Biochemist: Which surface of the target does this minibinder cover?

Structural biologist: A patch of helices, loops and strands on pyridoxine/pyridoxamine 5'-phosphate oxidase from Vesicomyosocius okutanii. All structures and binding outcomes here are computed, not measured.

Biochemist: The target sequence is: MKVDLTGLRREFTQSGLNRTDLDNSPFGQFNLWFEQAQKADIIEPSAMSLATSDNNEIGIRTVLLKYFDMYGFVFFTNYNSKKSKELQSNPNVALLFPWLVLERQVKISGYVEKISMLESLKYFSSRPKASQLGSWASQQSSSLSSRKVLLSQFELMKVKFSNGKVPLPDFWGGYRVVPLKIEFWQGRENRLHDRFIYQLNKGKWRIERLAP

The starting binder is: MTAEEDARIMARHFSAAELFALTEIARGSRSLREAREALRDLVSGEISGDAREVVDRRARSEEGLRALLDKLEERVRRVEEFGAFFD

Computed backbone of the complex, before any changes:
Amino acid sequence: MKVDLTGLRREFTQSGLNRTDLDNSPFGQFNLWFEQAQKADIIEPSAMSLATSDNNEIGIRTVLLKYFDMYGFVFFTNYNSKKSKELQSNPNVALLFPWLVLERQVKISGYVEKISMLESLKYFSSRPKASQLGSWASQQSSSLSSRKVLLSQFELMKVKFSNGKVPLPDFWGGYRVVPLKIEFWQGRENRLHDRFIYQLNKGKWRIERLAP
Amino acid sequence: MTAEEDARIMARHFSAAELFALTEIARGSRSLREAREALRDLVSGEISGDAREVVDRRARSEEGLRALLDKLEERVRRVEEFGAFFD
């Protein structure tokens, strides 16, 4: 069965992005756009698509950005997951933030590094108890039973750690995406979209406009 | 402060799966006091003071808490539509 979507069309309405508007740092520019995404009606601004490769196949899934700074973009996961195994085989990745309500995209190419146990512990210890319990409860991958199993596991962990600190699980920790290229895409009228790429060259970020 | 604004504050700290668990625990509580105490414990943390303030404001009445939980559930459903619930 063929589903034909060629009749679906959306006109872009935003005013655009000029070179003079750009922060000299891609991290400053990302922070500005992230703050604007948080104020917009975007369901989950921290959600990003993570593309990975394991020699033969390309994988993609949504993960949540937990923090970023001038060193990169950090997410946390179960180290035994399929995505984690792919990253161990090939650290090269791409990220996409599809902020469609704002007619924006941010694309990042780079590679991952596993963050240290100490950095993972510092982040984990700073998080609220429900987030810590959630890390322990995240052991399933089944979609239909996952909600019920998740809640049951969460309740078990809540009881298990009711009178003390929640420890960092051995199977849980972070990856840092170290960016080499960051592209900011802004839709505008008549499909003359603005695209600017920051590219790391000898320790400095160079900015270039790309064709639509 | 609207319930939508309060839900947005909560979402800065918790994934959809965690918001689901918080909501279910609060709704399963036998009293407003029990719900408030459970939520205060679960949102406690070094950088989550604003989430604790949301709980303190919303759990003063059953209506305030229900409004928050309804918005959190709405938010969980929206995130599930994009597949971000379990990662």

How does the binder mutant Val43Leu+Gly45Glu rank against that start?

Structural biologist: Both original residues graze target Pro128, and Gly45 also grazes target Arg127. The start is predicted to bind far more strongly. The mutant cannot be placed reliably, so its contacts offer no explanation.

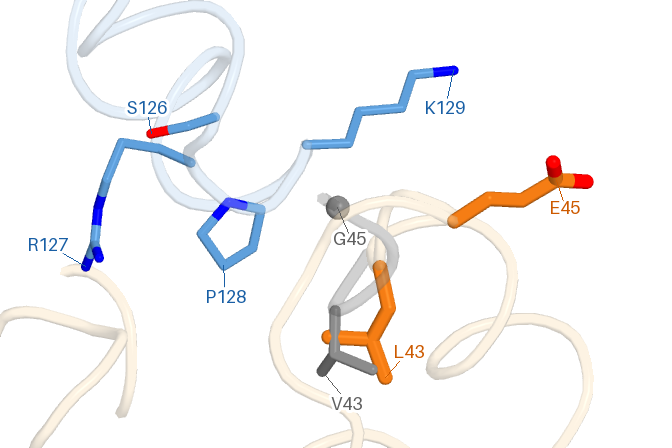
Val43Leu+Gly45Glu near target Arg127 and Pro128, with old side chains gray, new ones orange and target residues blue. In every panel, a dashed line is a polar contact in that particular model; the description keeps to bonds found in a majority of the models.

Biochemist: Does Asp41Glu+Ser48Ile weaken the interaction?

Structural biologist: Binder Asp41 packs and forms a salt bridge with target Lys129, while Ser48 meets target Pro128. Yes, predicted binding weakens. The bridge survives, but two backbone hydrogen bonds to Lys129 disappear, perhaps because the larger side chains displace the binder's backbone.

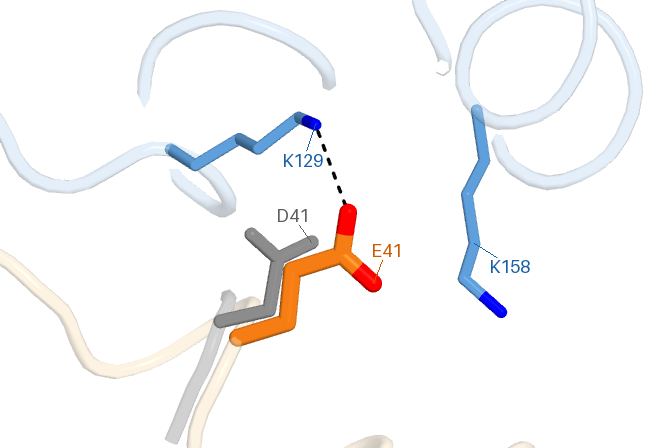
Asp41Glu near target Lys129 and Lys158.

Biochemist: Does Ala21Val+Ala38Gln raise, lower or preserve binding?

Structural biologist: Ala21 in helix 2 touches target Phe154, while Ala38 in helix 3 has no lasting contact. Predicted binding rises, and both substitutions carry forward. Valine adds hydrophobic contact with target Leu150, and glutamine hydrogen-bonds to target Lys158. Either could account for the gain.

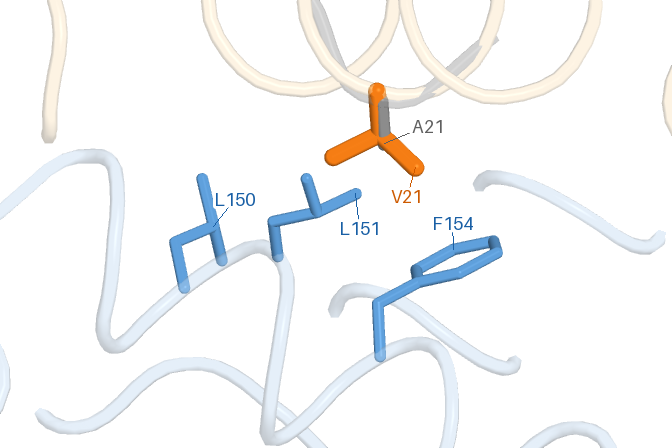
Ala21Val near target Leu150, Leu151 and Phe154.

Biochemist: Does Gly45Glu alone reduce the binder's hold?

Structural biologist: This loop glycine skims target Ser126 through Pro128. Yes, the modelled hold is greatly reduced. Glutamate finds no stable partner, and two backbone hydrogen bonds to target Lys129 vanish, suggesting that the loop accommodates this acidic side chain poorly.

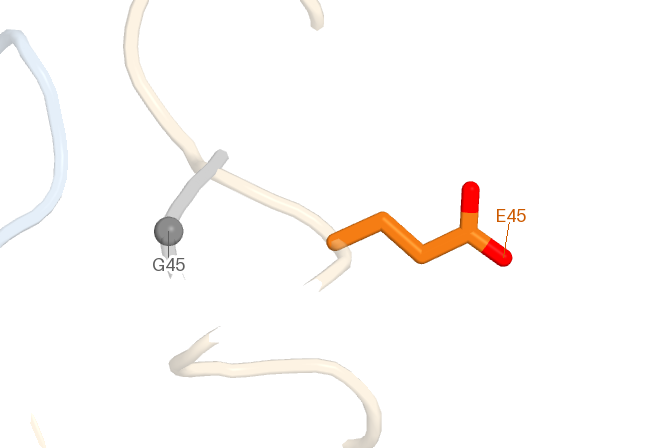
Gly45Glu, with the old binder overlaid on the new pose.

Biochemist: Which binds more strongly, Glu18Asp or the best design so far?

Structural biologist: Glu18 in helix 2 pairs with target Arg127 and hydrogen-bonds to target Ser131. The predictions look equivalent, so glutamate stays. The shorter aspartate loses both interactions, which suggests they contribute little.

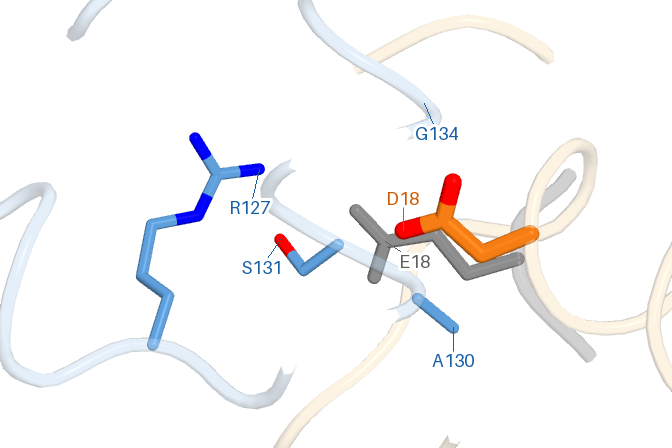
Glu18Asp near target Arg127 and Ser131.

Biochemist: Does His13Tyr+Ser15Thr+Phe82Leu+Asp87Ala weaken the interaction?

Structural biologist: The first three only brush the target, while terminal Asp87 pairs with target Lys83. No, the predicted interaction tightens, and all four are kept. Tyr13 makes a backbone hydrogen bond with target Ser131, Leu82 meets target Ile43, and Thr15 and Ala87 reach target Leu64. Added nonpolar packing may outweigh the lost salt bridge, though no single substitution can take the credit.

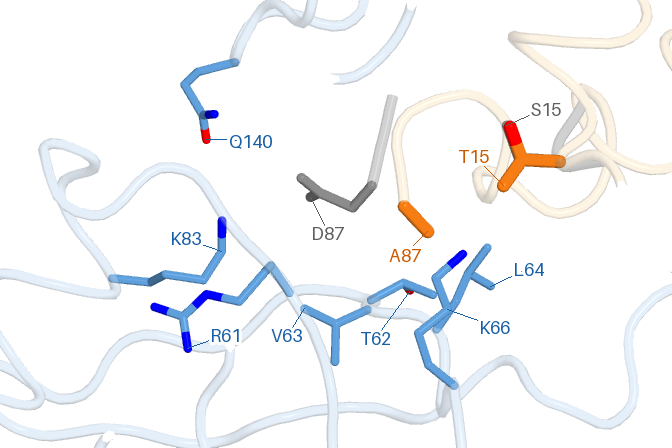
Asp87Ala and Ser15Thr near target Val63, Leu64 and Lys83.

Biochemist: Does Ala87Phe raise, lower or preserve binding?

Structural biologist: Ala87 rests against target Val63 and Leu64. Predicted binding is preserved, and alanine stays. The ring adds target Thr62, but extra bulk seems unnecessary here.

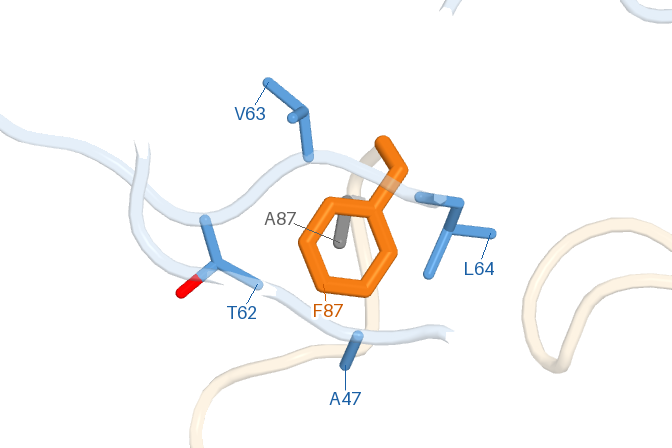
Ala87Phe near target Thr62, Val63 and Leu64.

Biochemist: Does Val21Ala+Ser48Ala+Arg75Tyr+Ala87Asp loosen the hold?

Structural biologist: In order, the originals touch target Leu150 and Phe154, Pro128, Ile43, and Val63 and Leu64. Yes, the computed hold is reduced. Position 21 loses target Leu150, and position 87 trades target Leu64 for the Lys83 salt bridge. Lost hydrophobic packing is a plausible cause, though not isolated.

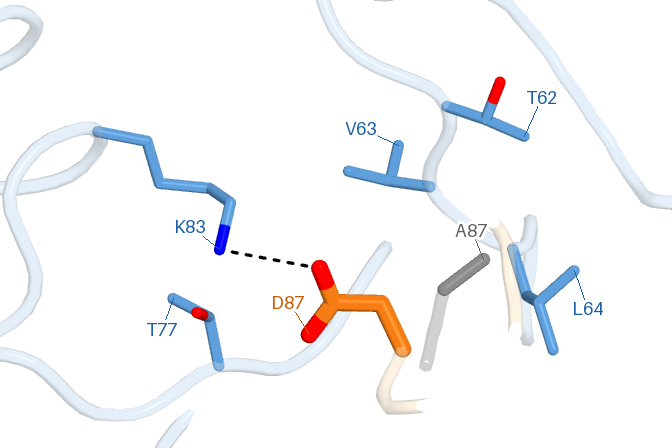
Ala87Asp near target Val63, Leu64 and Lys83.

Biochemist: How does Ala84Leu rank against the best design so far?

Structural biologist: Ala84, in the binder's tail, just reaches target Thr62. The mutant is predicted to bind slightly more strongly and carries forward. Leucine packs against target Glu44 and Thr62, probably filling space that alanine leaves open.

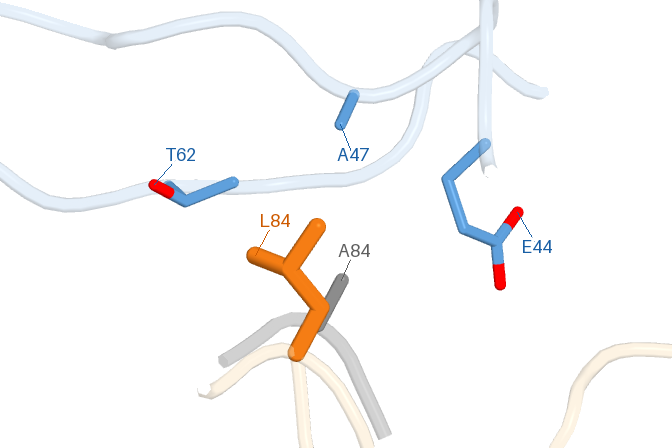
Ala84Leu near target Glu44, Ala47 and Thr62.

Biochemist: Does Ser44Asp+Gly45Glu+Ile47Glu+Arg75Tyr weaken the interaction?

Structural biologist: The first three line target Ser126 through Lys129, while Arg75 in helix 5 engages target Asp41 and Ile43. Yes, it weakens in the prediction. Asp44 still hydrogen-bonds to the target's Lys129 backbone, but Glu45 lacks a partner, and Tyr75 exchanges a salt bridge for a hydrogen bond to target Glu44. Crowded negative charges may unsettle the binder's loop.

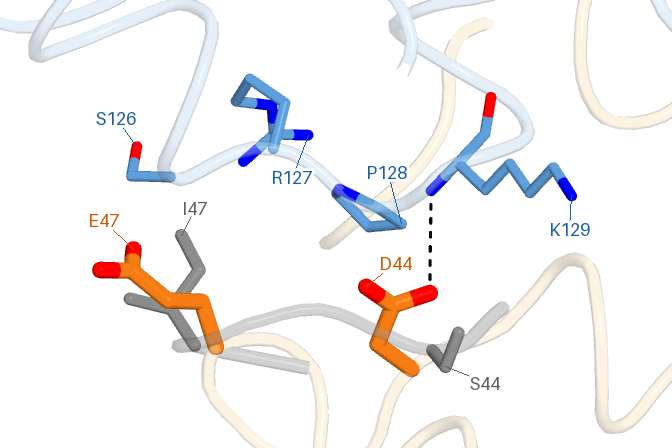
Ser44Asp and Ile47Glu near target Ser126 through Lys129.

Biochemist: What does Tyr13Glu+Glu46Asp+Ile47Glu+Leu68Phe do to binding?

Structural biologist: Tyr13 now has a backbone hydrogen bond with target Arg127, Glu46 and Ile47 touch target Ser126, and Leu68 has no consistent contact. Predicted binding is preserved, and none is adopted. Glu13 gains a salt bridge to target Arg127 and Asp46 meets target Pro128, possibly offsetting Glu47's fading contact.

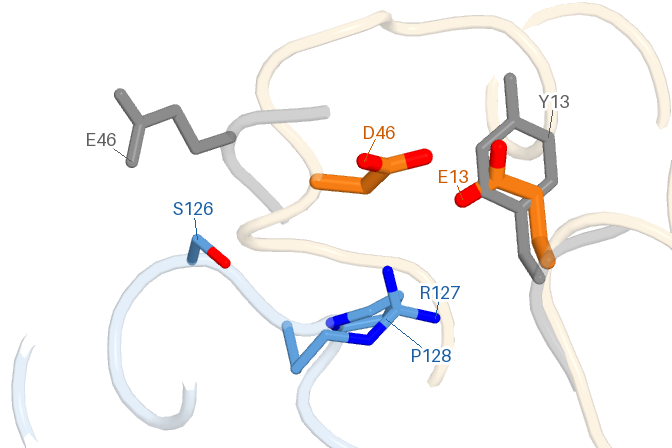
Tyr13Glu and Glu46Asp near target Ser126, Arg127 and Pro128.

Biochemist: Does Gly45Gln+Ala87Ser reduce the hold?

Structural biologist: Gly45 skims target Ser126 through Pro128, and Ala87 now sits on target Thr62 and Leu64. No, the modelled hold is essentially unaffected, and neither is kept. Serine retains alanine's contacts, while glutamine hydrogen-bonds to the target backbone at Ser125 and Arg127. Its amide can donate hydrogen bonds, unlike glutamate's carboxylate, so chemistry may matter more than size at position 45.

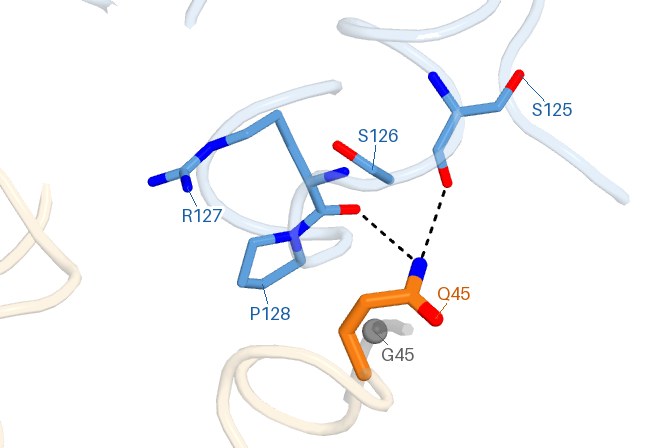
Gly45Gln near target Ser125 through Pro128.

Biochemist: Which is stronger, Leu84Tyr or the best design so far?

Structural biologist: Leu84 lies against target Glu44 and Thr62. Neither is predicted to be stronger, so leucine stays. Tyrosine keeps both contacts and adds target Ala47, but leucine may already cover the useful surface.

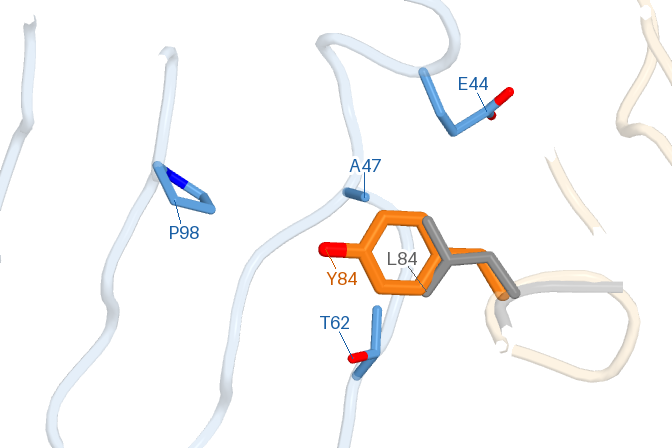
Leu84Tyr near target Glu44, Ala47 and Thr62.

Biochemist: Does Arg8Asn+Glu46Ser weaken the interaction?

Structural biologist: Arg8 in helix 1 forms a salt bridge with target Asp41, and Glu46 touches target Ser126. No, predicted binding is about the same, and the originals stay. The bridge disappears and serine makes only glancing contact, so both interactions seem dispensable.

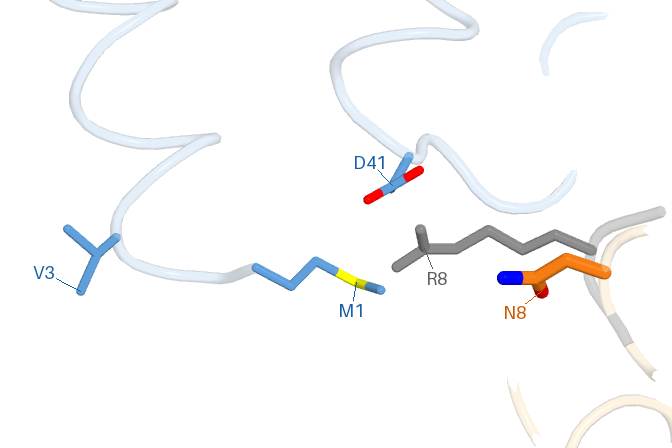
Arg8Asn near target Met1, Val3 and Asp41.

Biochemist: Does Glu24Trp raise, lower or preserve binding?

Structural biologist: Glu24 in helix 2 leans on target Leu151. The substitution lowers predicted binding. Tryptophan touches the same leucine, and although some helix 1 contacts vanish, they also vanish in harmless mutants. The contacts don't explain this result.

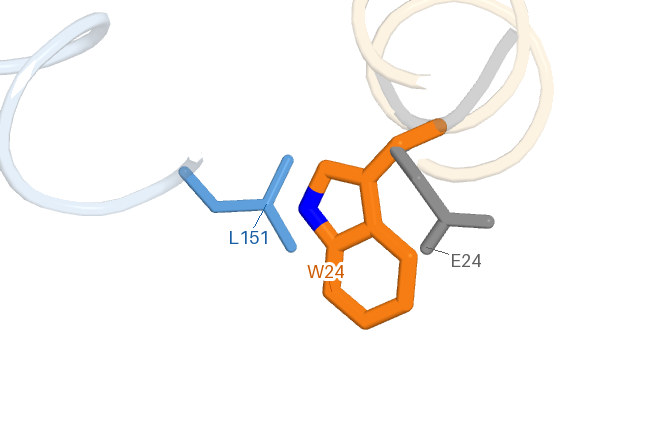
Glu24Trp near target Leu151.

Biochemist: Does Ala17Phe+Arg75Tyr loosen the hold?

Structural biologist: Ala17 in helix 2 grazes target Leu150, and Arg75 engages target Asp41 and Ile43. No, the computed hold is much the same, so neither is adopted. Phenylalanine packs against target Leu150 and Phe154, while tyrosine keeps Ile43 but loses the salt bridge. Their effects may cancel or may both be small.

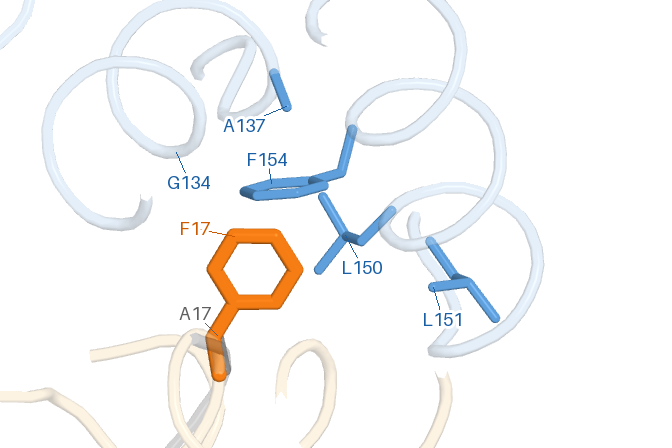
Ala17Phe near target Leu150 and Phe154.

Biochemist: How does Ile47Glu alone rank against the best design so far?

Structural biologist: This loop isoleucine rests on target Ser126. The best design so far is predicted to bind far more strongly, and the mutant has no reliable bound position. Added charge may disrupt the loop, but context must matter, since the same substitution is tolerated alongside Tyr13Glu+Glu46Asp+Leu68Phe.

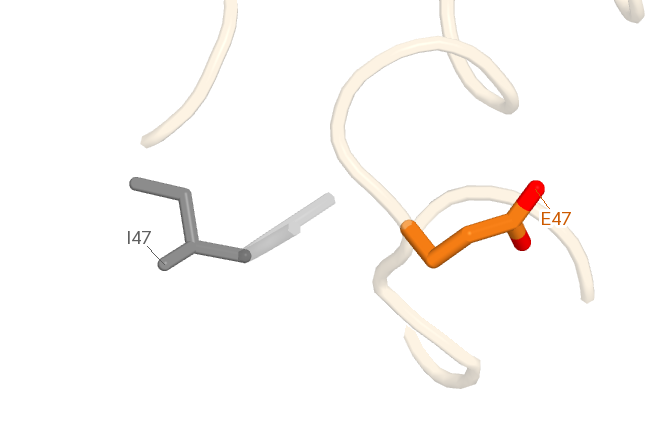
Ile47Glu, with the old binder overlaid on the new pose.

Biochemist: Which design ranks highest overall?

Structural biologist: The one carrying His13Tyr+Ser15Thr+Ala21Val+Ala38Gln+Phe82Leu+Ala84Leu+Asp87Ala. Its interface is confidently modelled, and its predicted binding is far better than the start's. Its sequence is: MTAEEDARIMARYFTAAELFVLTEIARGSRSLREAREQLRDLVSGEISGDAREVVDRRARSEEGLRALLDKLEERVRRVEELGLFFA

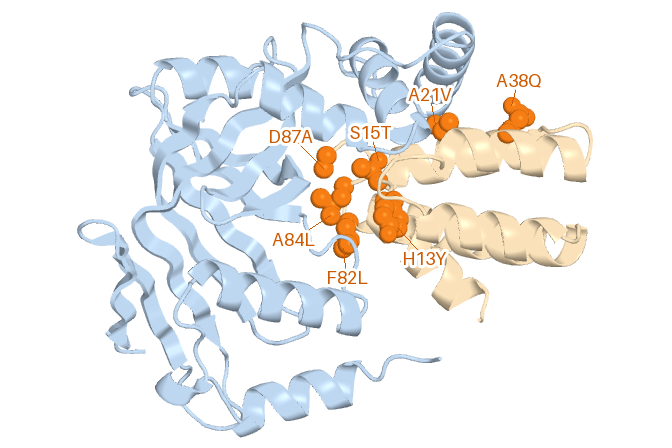
The final complex, with the target pale blue, the binder pale orange and side chains that differ from the start as orange spheres.

Biochemist: So what does this target want from a binder?

Structural biologist: The predictions favor nonpolar packing on two patches. On one, binder Val21, Ile25, Leu42 and Phe85 cover target Leu150 and Phe154, with Gln38 hydrogen-bonding to target Lys158 nearby. On the other, binder Thr15, Leu82, Leu84 and an uncharged residue 87 cover target Ile43, Glu44, Thr62 and Leu64. Only Leu84's slight gain is isolated, and enlarging residue 84 or 87 further brings no clear benefit.

They also favor keeping the backbone of binder residues 42 and 44 against target Lys129, with glycine or glutamine at binder position 45 and isoleucine at 47. The salt bridges from binder positions 8 and 18 look optional. They disfavor glutamate at 45, glutamate introduced alone at 47, tryptophan at 24 and the pair Asp41Glu+Ser48Ile.